Reshaping a nanobody against XisI

The starting design was a nanobody of 120 residues, modelled with its CDR2 and CDR3 loops against the strands and loops of the bacterial protein XisI.

Target sequence: MDKLERYRDIIEHALREVVRSTESAETYAAANLRDKAVFDRRADSYLIVRQGWDGRKHINNVVVHVEILDGKIWVQEDWLEDGITAALEAAGIPKSDIVLGFYPADVRPHTEYAVA

Starting nanobody: QVQLQESGGGLVQAGGSLRLSCAASGSTSSINAMGWYRQAPGKEREFVAGIARIGFTDYADSVKGRFTISRDNDTVYLQMNSLKPEDTAVYYCAASEYKGSLRHLPYGYWGQGTQVTVSS

Structure prediction before any mutation:
Amino acid sequence: MDKLERYRDIIEHALREVVRSTESAETYAAANLRDKAVFDRRADSYLIVRQGWDGRKHINNVVVHVEILDGKIWVQEDWLEDGITAALEAAGIPKSDIVLGFYPADVRPHTEYAVA
Amino acid sequence: QVQLQESGGGLVQAGGSLRLSCAASGSTSSINAMGWYRQAPGKEREFVAGIARIGFTDYADSVKGRFTISRDNDTVYLQMNSLKPEDTAVYYCAASEYKGSLRHLPYGYWGQGTQVTVSS
């Protein structure tokens, strides 16, 4: 299996595990919220969206957004308590193939992850 | 630039409650996350709680269930219940322009701190 197909499978599995873990949390059941995975392998865009209602307030927010750009995994947004990168690394993705896309380019060299 | 001002610290008996406030002013439209850190004498500054502009929250394990973070416009609050002597510290408000994990973000803006002392 080529590297990018393996990365796509890893990303989808990691995000499905986040959704499963969140659905079992008492907080979300009580708050009438759901986390939903949205995967587009053609565009290489992988999201979790939190949806629901807090009284009259509609909740529809990105929780995690991961992309594959130029052979690397870009974390564009990540509101998870421990972040998504640990799950990606545990599945065998090297830090050198992960970019924290929510940082500007001049901050990225100060992280453990790739610059681009 | 963003300025942060904390208030609400003080002395309280163990088991008591305090409510901290942090008012943000200046170029606040660029802020995506705010939070609270604390530092006891001789210890490193540690994350307490954070809140994203879009409503996500996170808490350090040591305060989960006792502390509640909330936001009203550009003011963030920390309701601290069931306080323990080990909660004694200077509490700092922090803000970040970034959209990452609240406990791992680099926070670029900081308040001057407010002392919380919990007596036994």

Residues are numbered sequentially along each chain, without an antibody numbering scheme. The target's Trp79 lay amid the nanobody's Ala52, Ile54, Phe56, Lys99 and Leu102. Nearby, the target's acidic Glu81 and Asp82 met charged nanobody residues, while its Tyr103 touched the nanobody's Tyr98 and Pro106. Every structure here was computed, and every verdict on binding is a prediction from the modelled interface, not a measurement. Each swap was made in the nanobody, on the best version so far, which I'll call the working design.

Versus the starting design, alanine 52 to proline was predicted to bind worse. Alanine had rested against the target's Trp79, and the proline variant could not be placed reliably. Proline restricts the backbone and removes its amide hydrogen, which may have disturbed CDR2. Alanine stayed.

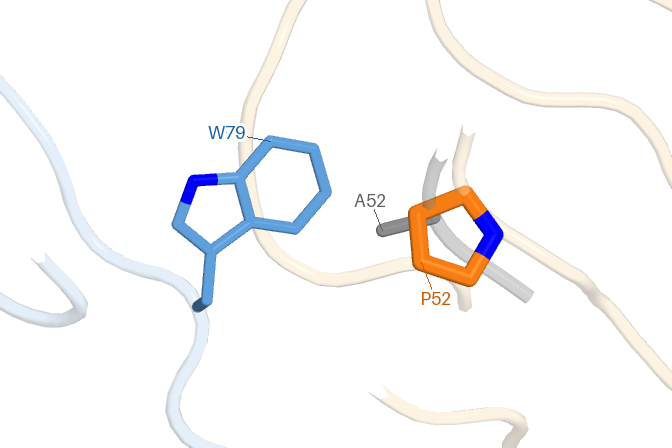
Alanine 52 to proline beside the target's Trp79, with the old side chain in gray, the new one in orange and target residues in blue. These views use one predicted model apiece and draw its polar contacts as dashes; the description keeps to bonds found in a majority of the models.

For the isoleucine 54 to tyrosine variant, predicted affinity declined. Isoleucine had touched the target's Asn61 and Trp79, with a backbone hydrogen bond to Asn61. Tyrosine yielded no trustworthy model, perhaps because its ring needed too much room, and was dropped.

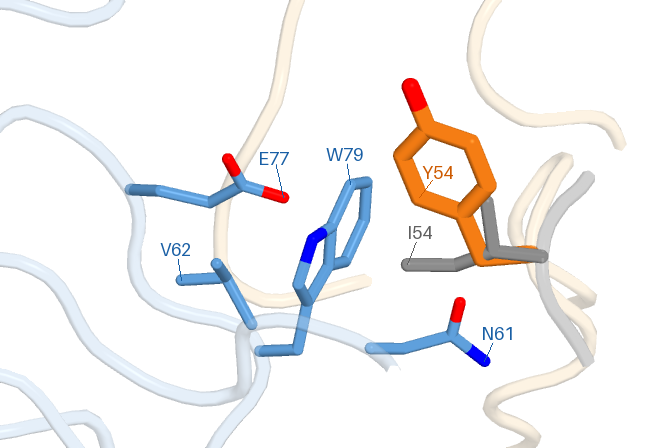
Isoleucine 54 to tyrosine, with the target's Asn61, Val62, Glu77 and Trp79.

Next came isoleucine 54 to alanine, and predicted binding improved relative to the working design. Alanine gave up the contact with the target's Trp79 but still touched Asn61 and kept the backbone hydrogen bond. Together with the tyrosine result, this suggested a spot suited to a small side chain. Alanine was carried forward.

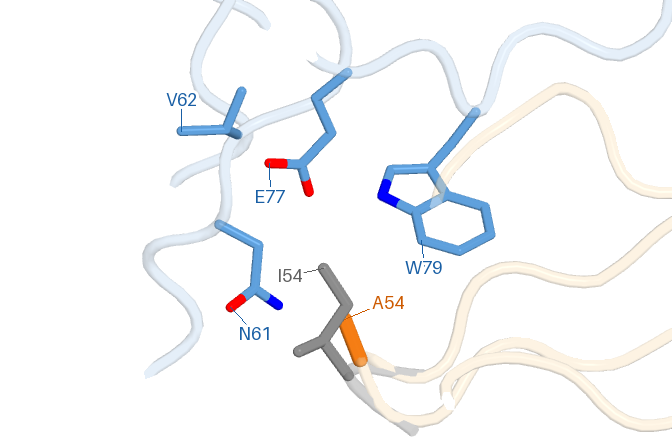
Isoleucine 54 to alanine, with the target's Asn61, Val62, Glu77 and Trp79.

Against that working design, lysine 99 to arginine was expected to bind worse. Lysine had lain along the target's Glu77 and Trp79, pairing its backbone with that of Asp78. Arginine keeps the charge, but its broader tip may have fitted poorly; with no dependable model, that remains a guess. Lysine stayed.

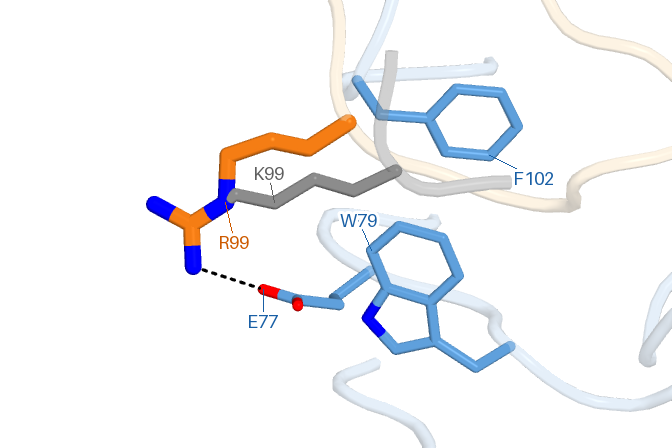
Lysine 99 to arginine, near the target's Glu77, Trp79 and Phe102.

With arginine 103 to tyrosine, computed affinity fell. In the working design, the arginine only grazed the target's Glu81 and Asp82, and the tyrosine variant had no reliable placement. So little contact does not explain the loss, and the swap was discarded.

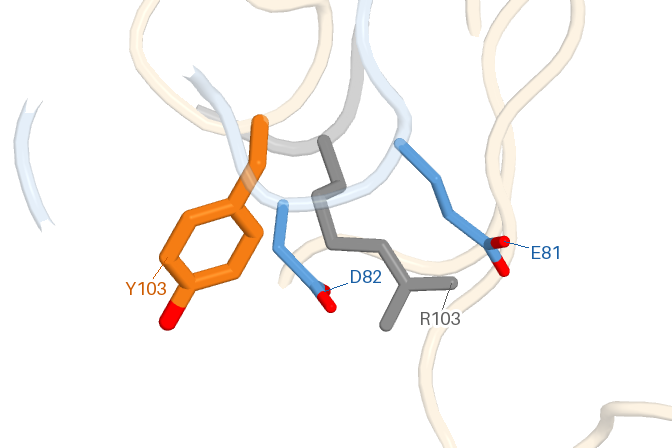
Arginine 103 to tyrosine, beside the target's Glu81 and Asp82.

The following swap was leucine 102 to tyrosine, and the prediction was for stronger binding. Both side chains leaned on the target's Trp79, and an aromatic ring may have offered it a broader surface. Although the nanobody's Ser101 lost a hydrogen bond to the backbone of the target's Leu80, tyrosine joined the working design.

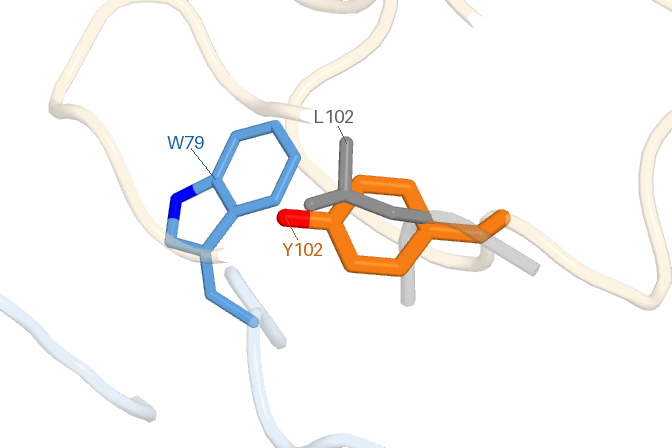
Leucine 102 to tyrosine, beside the target's Trp79.

Compared with this design, tyrosine 102 to arginine was predicted to bind far worse. Where leucine and tyrosine had both met the target's Trp79, arginine gave no credible complex. The position seemed to prefer an uncharged, largely hydrophobic side chain, and tyrosine remained.

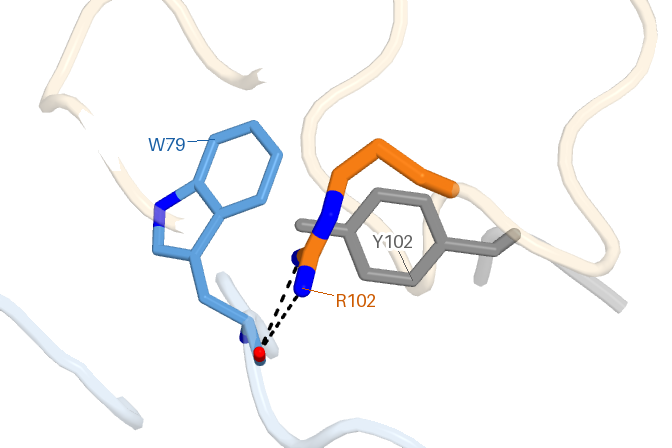
Tyrosine 102 to arginine, beside the target's Trp79.

For aspartate 58 to serine, modelled affinity improved. Aspartate had held a negative charge close to the target's negative Glu81. Serine kept the contact and hydrogen bonded to that residue's backbone, while the backbone of the nanobody's Tyr59 also gained a bond to Glu81. Relief of charge repulsion probably helped, and serine was kept.

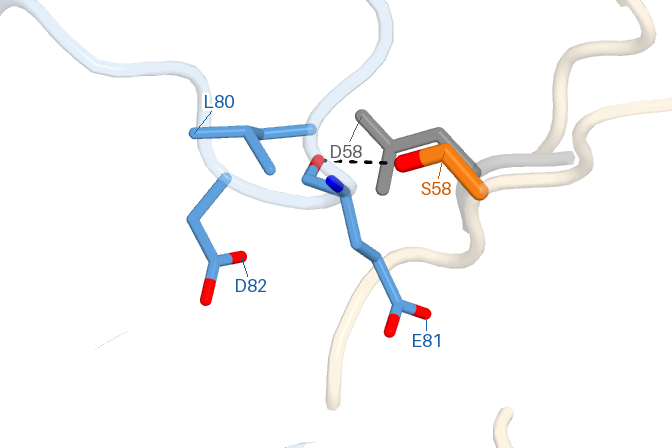
Aspartate 58 to serine, with the target's Leu80, Glu81 and Asp82.

One design combined serine 58 to arginine, lysine 99 to leucine and tyrosine 107 to serine, and predicted binding was about unchanged. Arg58 hydrogen bonded to the backbone of the target's Asp78 and Leu80, and Leu99 reproduced lysine's contacts without a charge. Ser107 gave up tyrosine's hold on the target's Tyr103, Val107 and His110, while the nanobody's Tyr102 found new contacts, including one with the target's Tyr103. Gains and losses may have cancelled, and none of these swaps was retained.

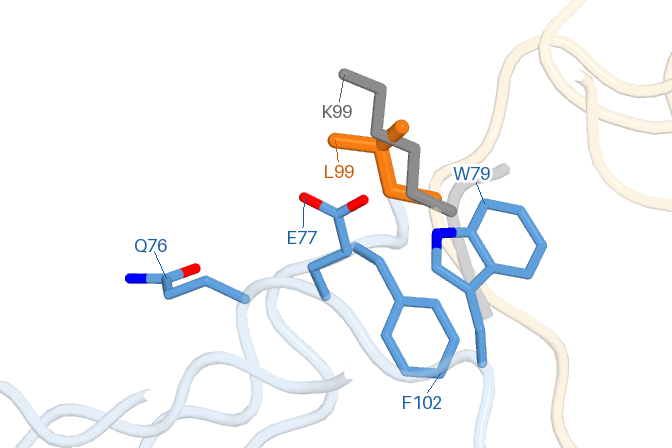
Lysine 99 to leucine, with the target's Gln76, Glu77, Trp79 and Phe102.

Versus the working design, tyrosine 59 to arginine, tyrosine 98 to valine and lysine 99 to arginine together were predicted to bind far worse. Arg59 and Arg99 formed salt bridges with the target's Glu81 and Glu77, respectively. But Arg99 lost lysine's contacts with the target's Trp79 and Asp78, and Val98 no longer reached its Tyr103 and Pro104. The new charge pairs apparently could not repay the lost packing, though no single swap can take the blame. All were set aside.

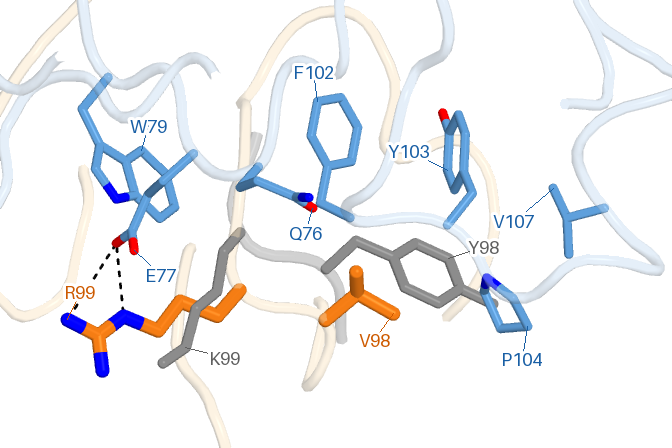
Lysine 99 to arginine and tyrosine 98 to valine, with target residues including Glu77, Trp79, Tyr103 and Pro104.

For serine 101 to proline, histidine 104 to threonine and tyrosine 107 to lysine together, predicted affinity rose. Pro101 rested on the target's Asp78 in place of serine's backbone hydrogen bond. Thr104, like histidine, only brushed the target's Tyr103, and Lys107 made no lasting contact. Meanwhile, the nanobody's Leu105 settled against the target's Phe102 and Tyr103, and its Pro106 against Tyr103. A reseated CDR3 may have outweighed the loss of Ser58's hydrogen bond and Arg103's salt bridge on the nanobody. The swaps went forward as a group, their separate effects unknown.

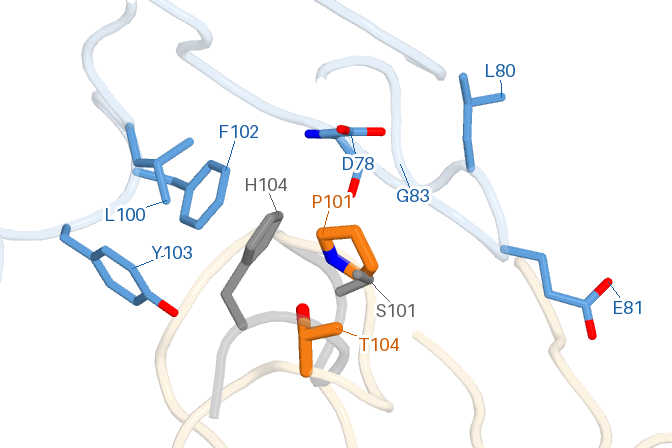
Serine 101 to proline and histidine 104 to threonine, with target residues including Asp78, Gly83, Phe102 and Tyr103.

Then came tyrosine 102 to leucine with proline 106 to leucine, and computed binding strengthened relative to the working design. Tyr102 had by now lost steady contact, and leucine restored the contact with the target's Trp79. Leu106 touched the target's Tyr103 and Val107, and its backbone hydrogen bonded to Tyr103, plausibly using the amide hydrogen that proline lacks. The nanobody's Arg103 also gained a salt bridge with the target's Glu81. Either swap could have helped, and both were kept.

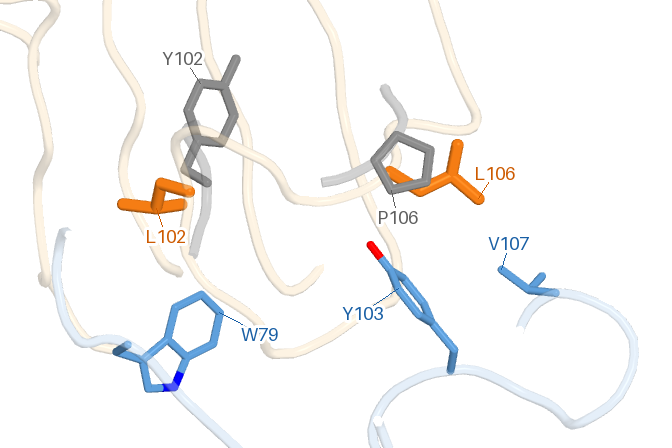
Proline 106 to leucine and tyrosine 102 to leucine, with the target's Trp79, Tyr103 and Val107.

Against this design, arginine 103 to lysine was expected to bind about equally well. Lysine preserved the salt bridge to the target's Glu81 and also lay against it, so the two positive side chains seemed interchangeable. Arginine stayed.

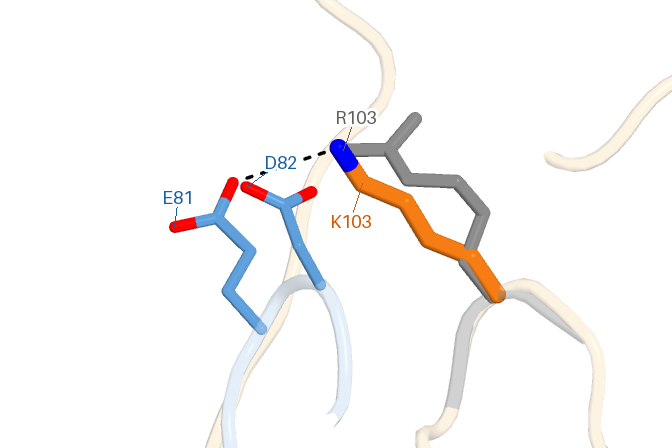
Arginine 103 to lysine, beside the target's Glu81 and Asp82.

For proline 101 to lysine, modelled affinity declined. Proline had nestled among the target's Asp78, Gly83 and Phe102, whereas lysine reached only Phe102. The nanobody's Leu105 also left the target's aromatic rings, and its Leu106 lost the backbone hydrogen bond. Proline's rigidity may have been holding the loop in place, and it remained.

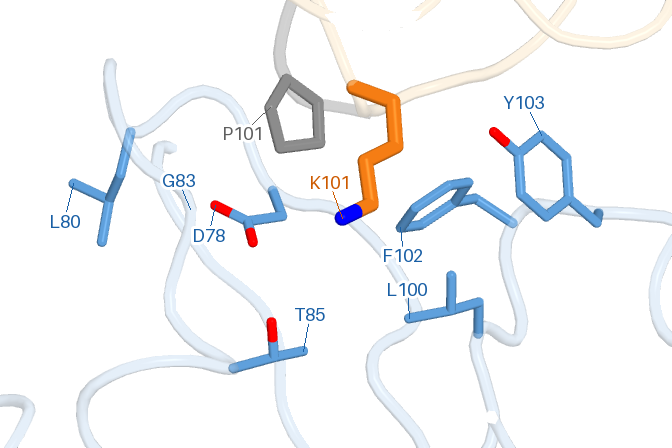
Proline 101 to lysine, with target residues including Asp78, Gly83, Phe102 and Tyr103.

Another design paired tyrosine 98 to tryptophan with arginine 103 to alanine, and predicted binding was essentially unchanged. Trp98 still covered the target's Tyr103 and Pro104 and extended to Val107, which the nanobody's Leu106 stopped touching. Ala103 gave up the salt bridge to the target's Glu81 and made no steady contact. Neither swap was adopted.

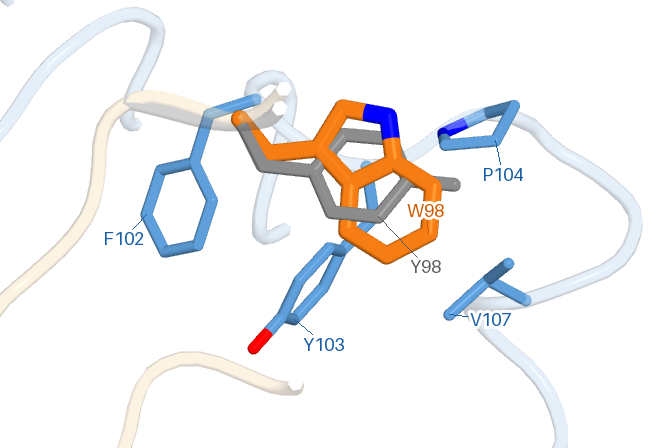
Tyrosine 98 to tryptophan, with the target's Phe102, Tyr103, Pro104 and Val107.

Versus the working design, tyrosine 98 to tryptophan alone was predicted to bind about as well. Again the larger ring took over the target's Val107 from the nanobody's Leu106, trading one contact for another. Since the result was similar with or without the nanobody's Arg103, its salt bridge probably contributed little. Tyrosine stayed.

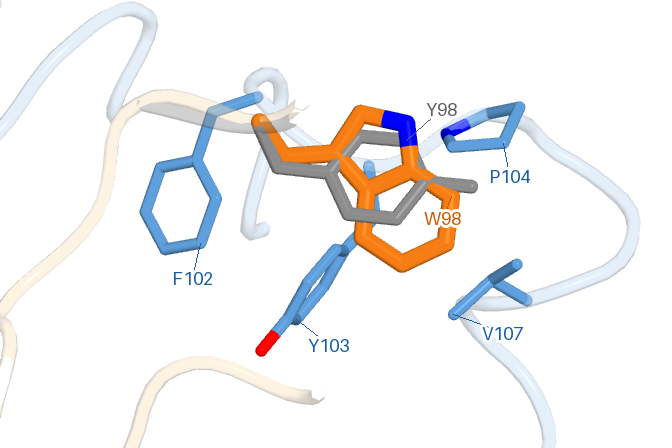
Tyrosine 98 to tryptophan, near the target's Phe102, Tyr103, Pro104 and Val107.

With alanine 33 to proline and glycine 100 to valine, computed affinity dropped sharply. Pro33, in CDR1, touched the target's Trp79 as alanine had. Val100 pressed on the target's Phe102, which glycine had only skimmed, but the nanobody's Pro101 lost the target's Asp78 and Gly83, and its Leu105 lost Phe102. Valine may have crowded the loop, although the proline could also have contributed. Both were rejected.

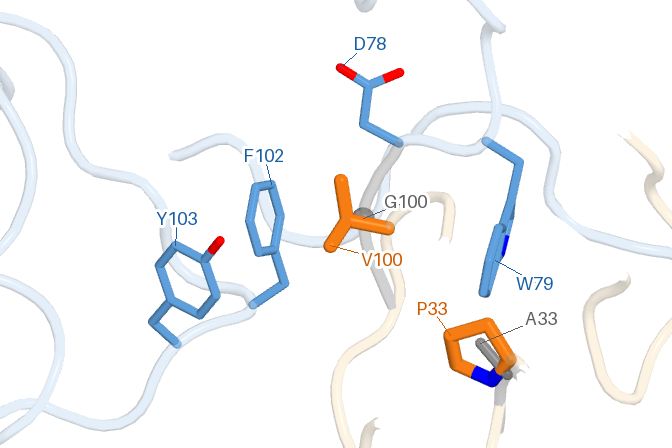
Glycine 100 to valine and alanine 33 to proline, with the target's Asp78, Trp79, Phe102 and Tyr103.

A further design brought together phenylalanine 56 to aspartate, tyrosine 98 to methionine and leucine 106 to methionine, and predicted binding was greatly weakened. Phenylalanine had spanned the target's Arg50, Asn61, Val63 and Trp79. Aspartate formed a salt bridge with Arg50 and still touched Trp79 but lost the others, and the nanobody's Ala54 lost its hydrogen bond to Asn61. The methionines kept most of their predecessors' contacts, making the missing phenylalanine ring the likeliest cause, though it was not tested alone. The working design stood.

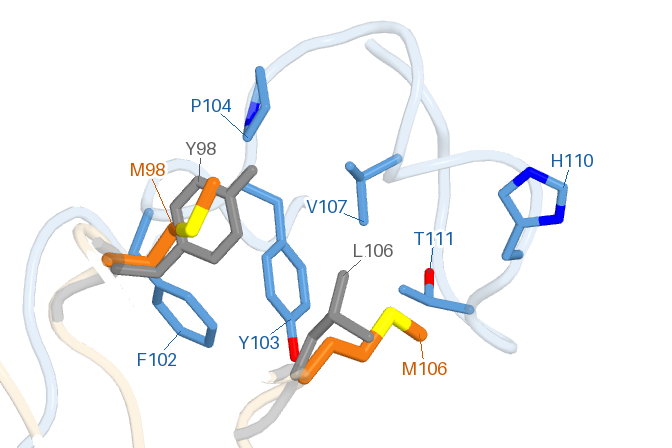
Tyrosine 98 to methionine and leucine 106 to methionine, with target residues including Phe102, Tyr103, Pro104, Val107 and His110.

The best design overall therefore differed from the start by Ala54, Ser58, Pro101, Thr104, Leu106 and Lys107. It had a confidently modelled interface and was predicted to bind far better than the starting nanobody.

Final nanobody: QVQLQESGGGLVQAGGSLRLSCAASGSTSSINAMGWYRQAPGKEREFVAGIARAGFTSYADSVKGRFTISRDNDTVYLQMNSLKPEDTAVYYCAASEYKGPLRTLLKGYWGQGTQVTVSS

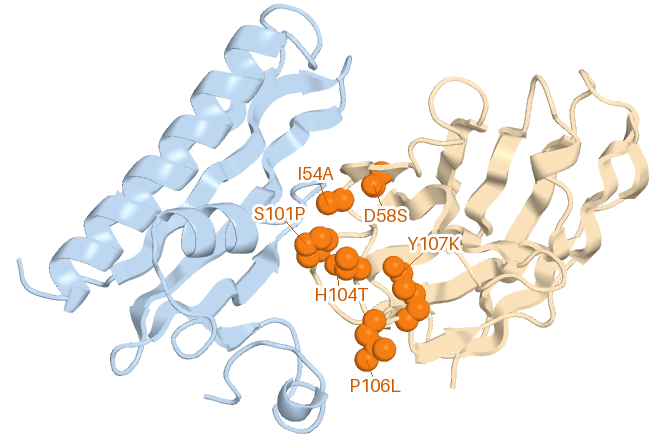
The whole final complex, with the target in pale blue, the nanobody in pale orange and the side chains that differ from the start as orange spheres.

So what does XisI want from a binder? The predictions favor close, largely nonpolar packing in two places. The target's Trp79 was surrounded by the nanobody's Ala33, Ala52, Phe56, Lys99 and Leu102. Here they favor small residues at nanobody positions 52 and 54, probably an aromatic ring at 56, and leucine or tyrosine at 102, depending on the surrounding loop. At 99, lysine served, and leucine made the same contacts. The target's Phe102, Tyr103, Pro104 and Val107 formed the second patch, best met by an aromatic residue at nanobody position 98 and leucines at 105 and 106, with Gly100 and Pro101 apparently shaping the loop. Backbone hydrogen bonds to the target's Asn61, Asp78 and Tyr103 accompanied that packing.

The predictions argue against a negative charge at nanobody position 58, beside the target's Glu81, and against proline at 52, bulk at 54, arginine at 99 or 102, lysine at 101 and tyrosine at 103. Above all, they favor preserving the packing around the target's aromatic rings, since designs that gave it up while gaining salt bridges were predicted to bind far worse.